The target was the putative HNH nuclease YajD from Macrococcus: MSFFIGVIRVALYNQCAKTMCRELVEKPHKYCEKHRKDTTEREYNKNRYKYSKEYLAFYNSAIWRKKRNKIKRRDNYQCQRCKCNGIITVGTVVDHIIPTKVNWDKRLDDDNLQLLCQSCHNVKTREDEKKYKI

The starting binder was a 116-residue nanobody: QVQLVESGGGLVRTGGSLRLSCAASGSILRYYNVKWYRQAPGLQREWIATIGPDGVTIYASSVEGRFTGSRENEETVYLYLNNLEPEDTAVYYCEVDNPHTGESYWGQGTQVTVSS

The two are predicted to dock like this:
Amino acid sequence: MSFFIGVIRVALYNQCAKTMCRELVEKPHKYCEKHRKDTTEREYNKNRYKYSKEYLAFYNSAIWRKKRNKIKRRDNYQCQRCKCNGIITVGTVVDHIIPTKVNWDKRLDDDNLQLLCQSCHNVKTREDEKKYKI
Amino acid sequence: QVQLVESGGGLVRTGGSLRLSCAASGSILRYYNVKWYRQAPGLQREWIATIGPDGVTIYASSVEGRFTGSRENEETVYLYLNNLEPEDTAVYYCEVDNPHTGESYWGQGTQVTVSS
């Protein structure tokens, strides 16, 4: 069973190489079963917690609030995907074109931000999940 | 149309503890950040904690280590106030905030009074 590790989608399967406790039934791992399971879960939880705090702090920041308002004004309060289809729809969600979980460094880049309506945001979110395996 | 209600305030001695609640109509707390603020008489409102949907919490330095936020369920969030001091005396407010839209909702506040 693969675990999601924060910023990086898990595309590979780890092989436990140590046998500190019981056997590992399925496939070899880089860690012994005891250390691998506890250590991997510990490392995963620590990384997830660290990145979750960083993400929470960013979205709680004044810098993000100011940027969000700037993007709403830049996009004339219109959903950009609907606009491309010739439809005028009020935009409400400021969306990261490349998600922050995929590329953190672009979190404040104007060219990585767009205003969407909720419907288009939901669609885009599903596309991102498939595209980036997140 | 979202209503937020804080509760759990009261009078407590220095060193005491309280549990504040923020309750919201609907399931909005499931998906949104919950922020706690406080305002003492004559002072500016102070942000003190933010509790994310997954339960991760960040705190202002003034309360870190003494206050703990947690989610009880989709309608209720708690803020545990420990080792209270007189300077913690304030009206405590919760805000529910959508960081991507900027929409927010506020409660009416609950009074916390810490006596010497």

The site combined helical surface with a stretch of strand. The nanobody's CDR2 loop lay against target helix residues including Lys53, Leu56, Ala57 and Asn60. CDR3 reached the target's helical Tyr59, Trp64, Arg68 and Lys72, and its strand from Thr92 to Val94. Numbering is sequential along each chain, with no antibody scheme. All structures and outcomes here are a model's predictions, plausible but unverified by experiment.

## Isoleucine 58 to proline

With isoleucine 58 changed to proline in CDR2, the predicted interaction lost a great deal of strength against the starting design. Ile58 had rested on target Leu56, Ala57 and Asn60, and the variant could not be placed reliably. Proline's shorter reach and constrained backbone may both have hurt.

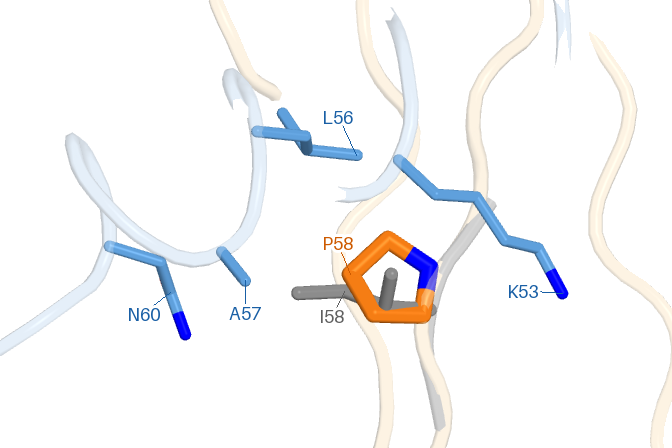
Isoleucine 58 (gray) to proline (orange), laid onto the earlier pose, with target Lys53, Leu56, Ala57 and Asn60 in blue. Only one of the repeated predictions is pictured each time, with dashes for its possible hydrogen bonds; the text goes by what most predictions agree on, which may be fewer bonds.

## Glycine 102 to alanine

Benchmarked against the current lead, still the starting design, glycine 102 to alanine ranked far lower for predicted binding. This CDR3 glycine had only grazed target Arg68 and Lys72, yet its replacement left no dependable pose. The loop may have needed a backbone shape that glycine adopts easily.

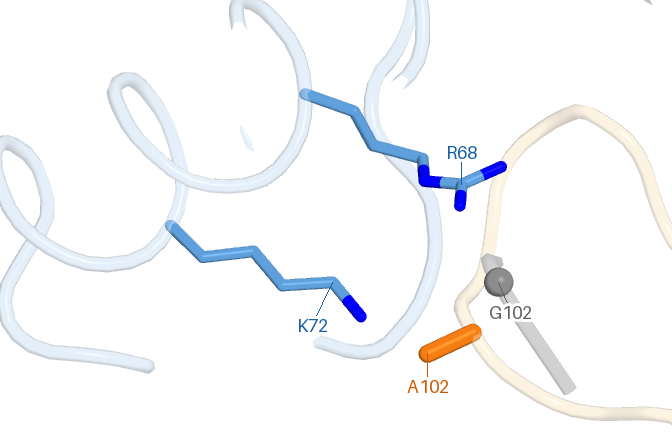
Glycine 102 to alanine, with target Arg68 and Lys72.

## Histidine 100 to asparagine

Following histidine 100 to asparagine in CDR3, the nanobody was expected to bind far less tightly than the current lead. His100 had leaned on target Tyr59 and made a backbone-to-backbone hydrogen bond with target Val94. The variant's placement was uncertain, perhaps because a small amide could not replace the ring's packing.

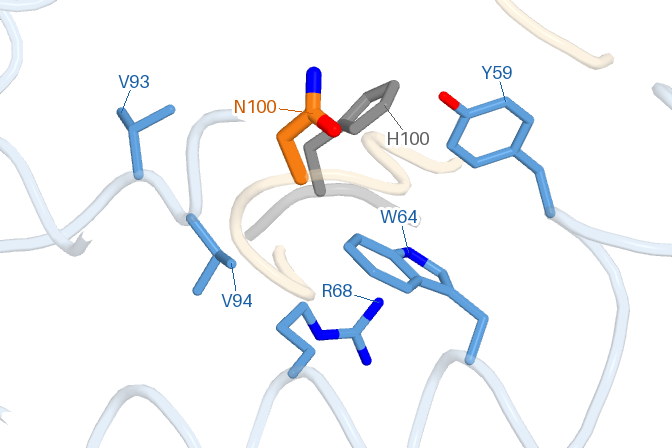
Histidine 100 to asparagine, with target Tyr59, Trp64, Arg68, Val93 and Val94.

## Threonine 101 to arginine

Changing threonine 101 to arginine in CDR3 reduced predicted binding relative to the current lead. Arginine kept threonine's backbone hydrogen bond to target Lys72 and its contact with target Thr92 and Val93. It also added hydrogen bonds to target Thr92 and Gln118, so the contacts did not explain the decline.

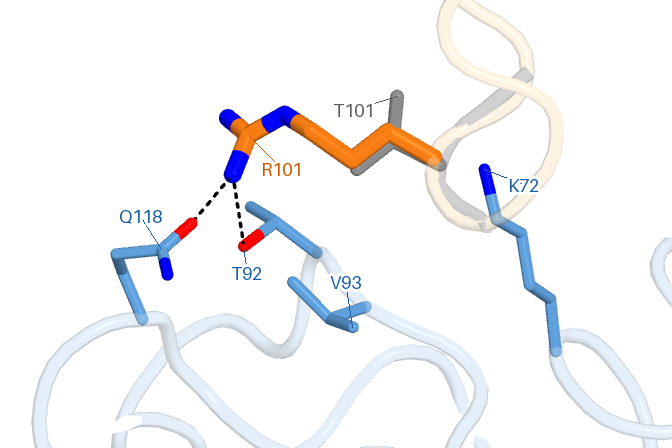
Threonine 101 to arginine, with target Lys72, Thr92, Val93 and Gln118.

## Threonine 57 to tyrosine

Modelling placed threonine 57 to tyrosine far below the current lead. In CDR2, Thr57 had only brushed target Tyr49, Lys53 and Leu56. No convincing pose emerged with tyrosine, whose bulk may have disturbed the loop.

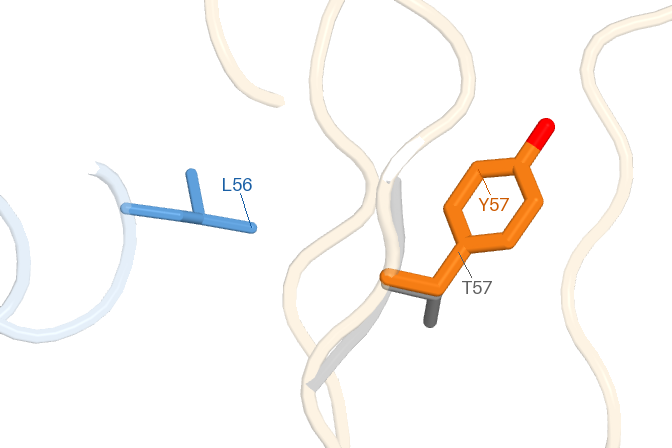
Threonine 57 to tyrosine, laid onto the earlier pose, with target Leu56.

## Proline 99 to valine

With proline 99 changed to valine in CDR3, the computed interaction was much weaker than the current lead's. Pro99 had sat against target Tyr59, its backbone hydrogen-bonding to target Trp64 and Arg68. The variant had no reliable pose, suggesting that proline's ring helped hold the loop in shape.

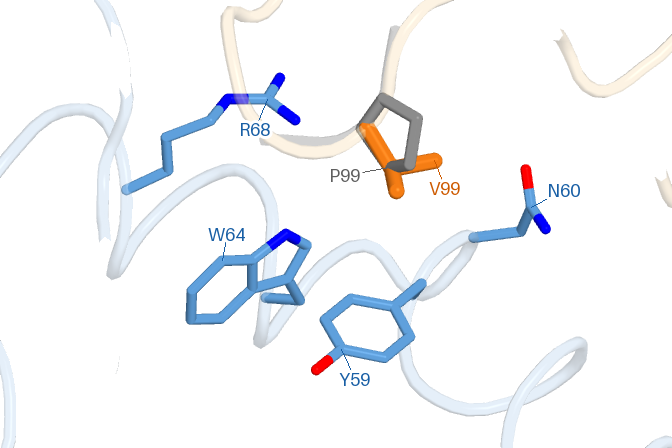
Proline 99 to valine, with target Tyr59, Asn60, Trp64 and Arg68.

## Glycine 52 to alanine

Compared with the current lead, glycine 52 to alanine ranked higher for predicted binding. This CDR2 glycine had scarcely reached target Leu56, whereas alanine packed against it. The added methyl group probably filled a small hydrophobic gap. Ala52 was carried forward.

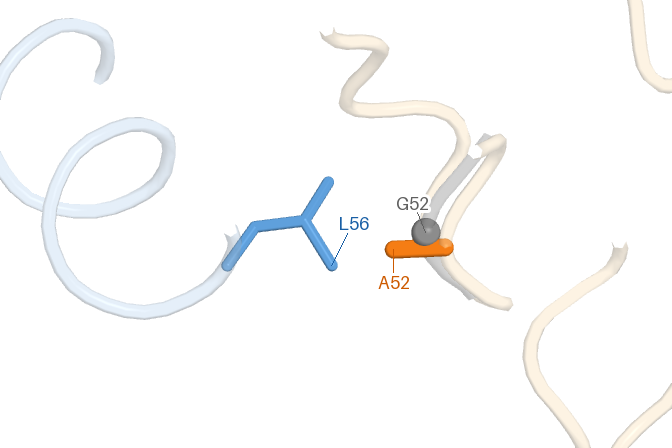
Glycine 52 to alanine, with target Leu56.

## Isoleucine 58 to valine

After isoleucine 58 to valine, the design was predicted to bind much less tightly than the current lead. There, Ile58 spanned target Lys53, Leu56, Ala57 and Asn60. Valine is also branched and hydrophobic, and just one carbon smaller, but it left the pose unresolved. Reach seemed to matter here.

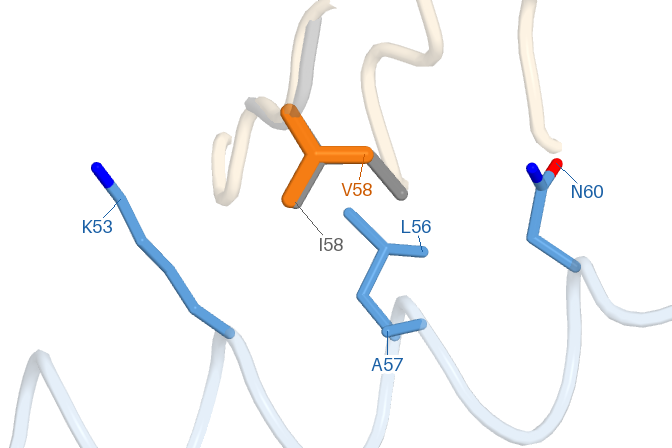
Isoleucine 58 to valine, laid onto the earlier pose, with target Lys53, Leu56, Ala57 and Asn60.

## Proline 99 to asparagine

Changing proline 99 to asparagine sharply reduced modelled binding relative to the current lead. Asparagine preserved the contacts with target Tyr59, Trp64 and Arg68, and added a hydrogen bond to that tyrosine's backbone. The contacts did not account for the drop, though lost rigidity might.

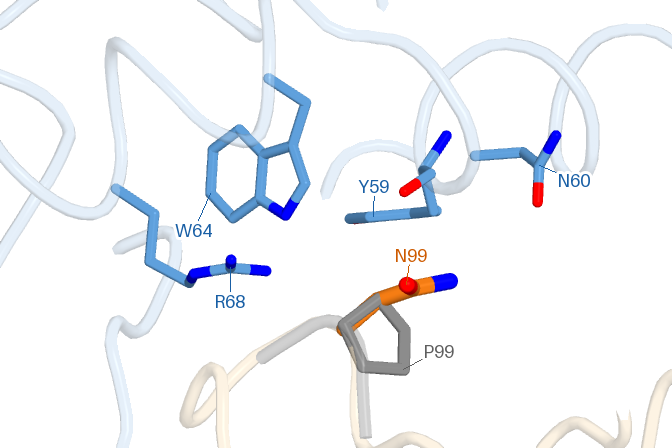
Proline 99 to asparagine, with target Tyr59, Asn60, Trp64 and Arg68.

## Asparagine 98 to glutamine

The prediction put asparagine 98 to glutamine about level with the current lead. At this CDR3 position both amides merely skimmed target Arg68, so the extra length apparently added little. Asn98 stayed.

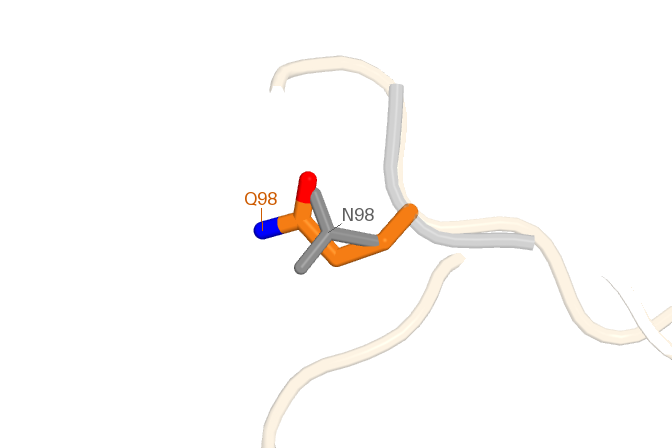
Asparagine 98 to glutamine, with no target residue near enough to draw.

## Asparagine 33 to leucine

With asparagine 33 changed to leucine in CDR1, the predicted interaction gained strength over the current lead. Asparagine had hardly met target Leu56, while leucine settled against both it and target Tyr51, a plausible match of nonpolar surfaces.

The pose shifted, bringing binder Tyr31 onto target Tyr49, and binder Ala52 and Pro53 onto target Tyr51. Binder Lys35 lost its hydrogen bond to target Asn60 but also escaped the like charge of target Arg65. Any of these changes may have contributed. Leu33 joined Ala52 in the current lead.

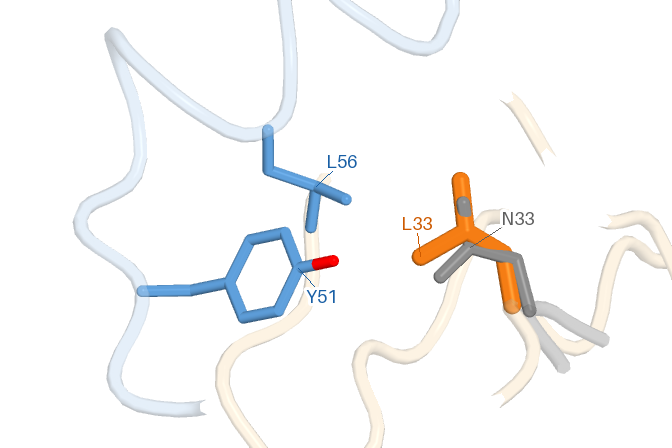
Asparagine 33 to leucine, with target Tyr51 and Leu56.

## Leucine 33 to phenylalanine

Set against the current lead, leucine 33 to phenylalanine ranked far lower for predicted binding. The ring kept target Leu56 but traded target Tyr51 for Tyr59, and the pose moved. Binder Tyr31 left target Tyr49, and binder Thr50 lost its packing and hydrogen bond with target Asn60.

A restored hydrogen bond from binder Lys35 to target Asn60 and a new salt bridge from binder Asp54 to target Lys101 evidently did not compensate. The ring was probably too bulky for the earlier arrangement.

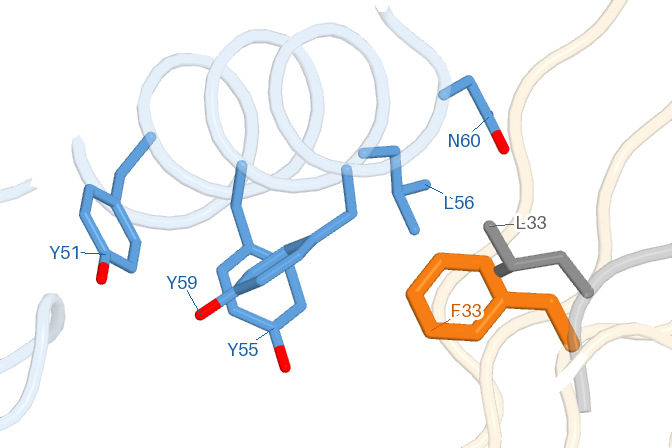
Leucine 33 to phenylalanine, with target Tyr51, Tyr55, Leu56, Tyr59 and Asn60.

## Proline 99 to methionine

Following proline 99 to methionine, the nanobody was expected to bind far less tightly than the current lead. Methionine retained the contacts with target Tyr59, Trp64 and Arg68, but the pose changed. Binder Leu33 swapped target Tyr51 for Tyr59 and Asn60, binder Asp54 left target Lys50, and binder His100 gained target Val93. As with valine and asparagine, losing proline's backbone constraint was a likely cause.

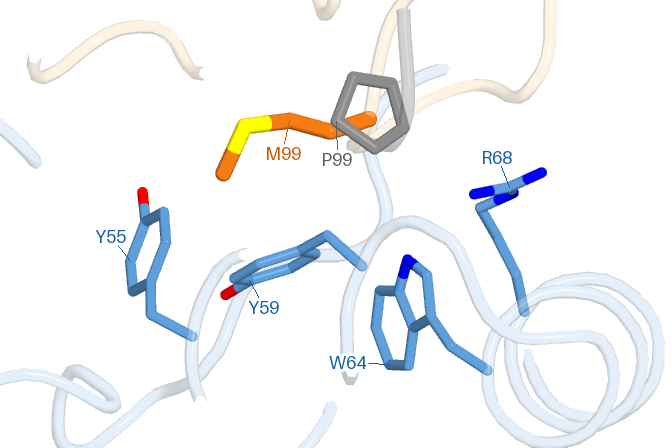
Proline 99 to methionine, with target Tyr55, Tyr59, Trp64 and Arg68.

## Threonine 101 to aspartate

Changing threonine 101 to aspartate lowered computed binding relative to the current lead. Aspartate kept the contacts with target Lys72, Thr92 and Val93 and added a salt bridge to target Lys30. In the shifted pose, binder Val2 and Ile28 met target Pro28, while binder Arg30 approached target Arg42. That repulsion, or the cost of partly burying a charge, may have outweighed the gains.

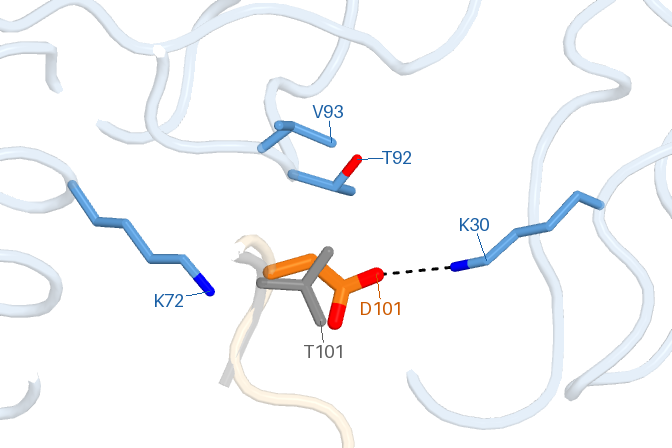
Threonine 101 to aspartate, with the old binder laid onto the new pose beside target Lys30, Lys72, Thr92 and Val93.

## Isoleucine 58 to leucine

Modelling placed isoleucine 58 to leucine roughly level with the current lead. Leucine still covered target Lys53, Leu56 and Ala57 but gave up target Asn60, which regained a hydrogen bond from binder Lys35 as the pose adjusted. Matching isoleucine's size may explain why leucine was tolerated where valine and proline were not. Ile58 stayed.

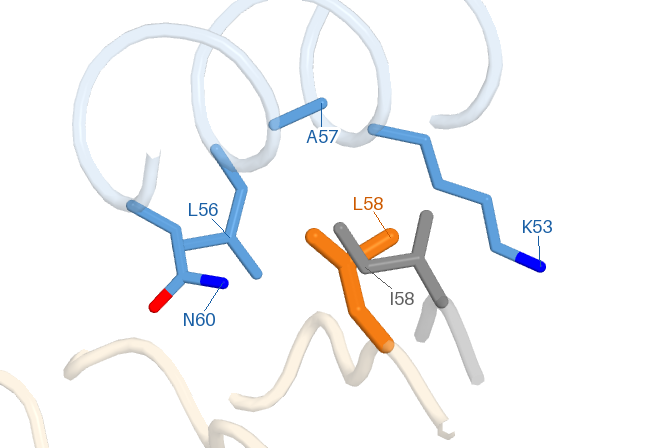
Isoleucine 58 to leucine, with target Lys53, Leu56, Ala57 and Asn60.

## What this target wants

The best design combined glycine 52 to alanine with asparagine 33 to leucine. It ranked far above the start for predicted binding, with a confidently modelled interface.

Its sequence was: QVQLVESGGGLVRTGGSLRLSCAASGSILRYYLVKWYRQAPGLQREWIATIAPDGVTIYASSVEGRFTGSRENEETVYLYLNNLEPEDTAVYYCEVDNPHTGESYWGQGTQVTVSS

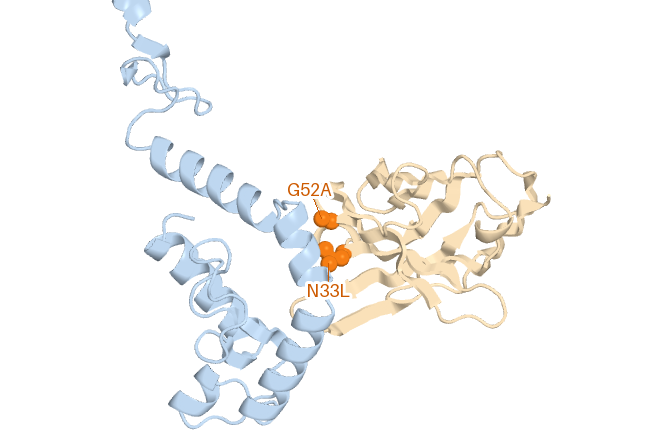
The final complex, with the target pale blue, the binder pale orange and the edited Leu33 and Ala52 side chains as orange spheres.

The predictions favored modest hydrophobic side chains facing target Tyr51 and Leu56: alanine at binder position 52 and leucine at 33, where phenylalanine appeared too large. Along the same helical surface, binder position 58 did best with isoleucine or leucine, while binder Thr50, never varied, hydrogen-bonded to target Asn60.

In CDR3, they favored keeping rigid Pro99 and the His100 ring against target Tyr59, small, neutral Thr101 against the target strand, and glycine at 102. The hydrogen bonds here came from the binder's backbone, so preserving loop shape probably mattered.

The predictions argued against replacing Pro99, shrinking binder residue 58, or putting tyrosine at 57 or arginine or aspartate at 101. Extra hydrogen bonds and salt bridges repeatedly appeared in lower-ranked designs, whereas both predicted gains came with closer nonpolar packing around target Leu56.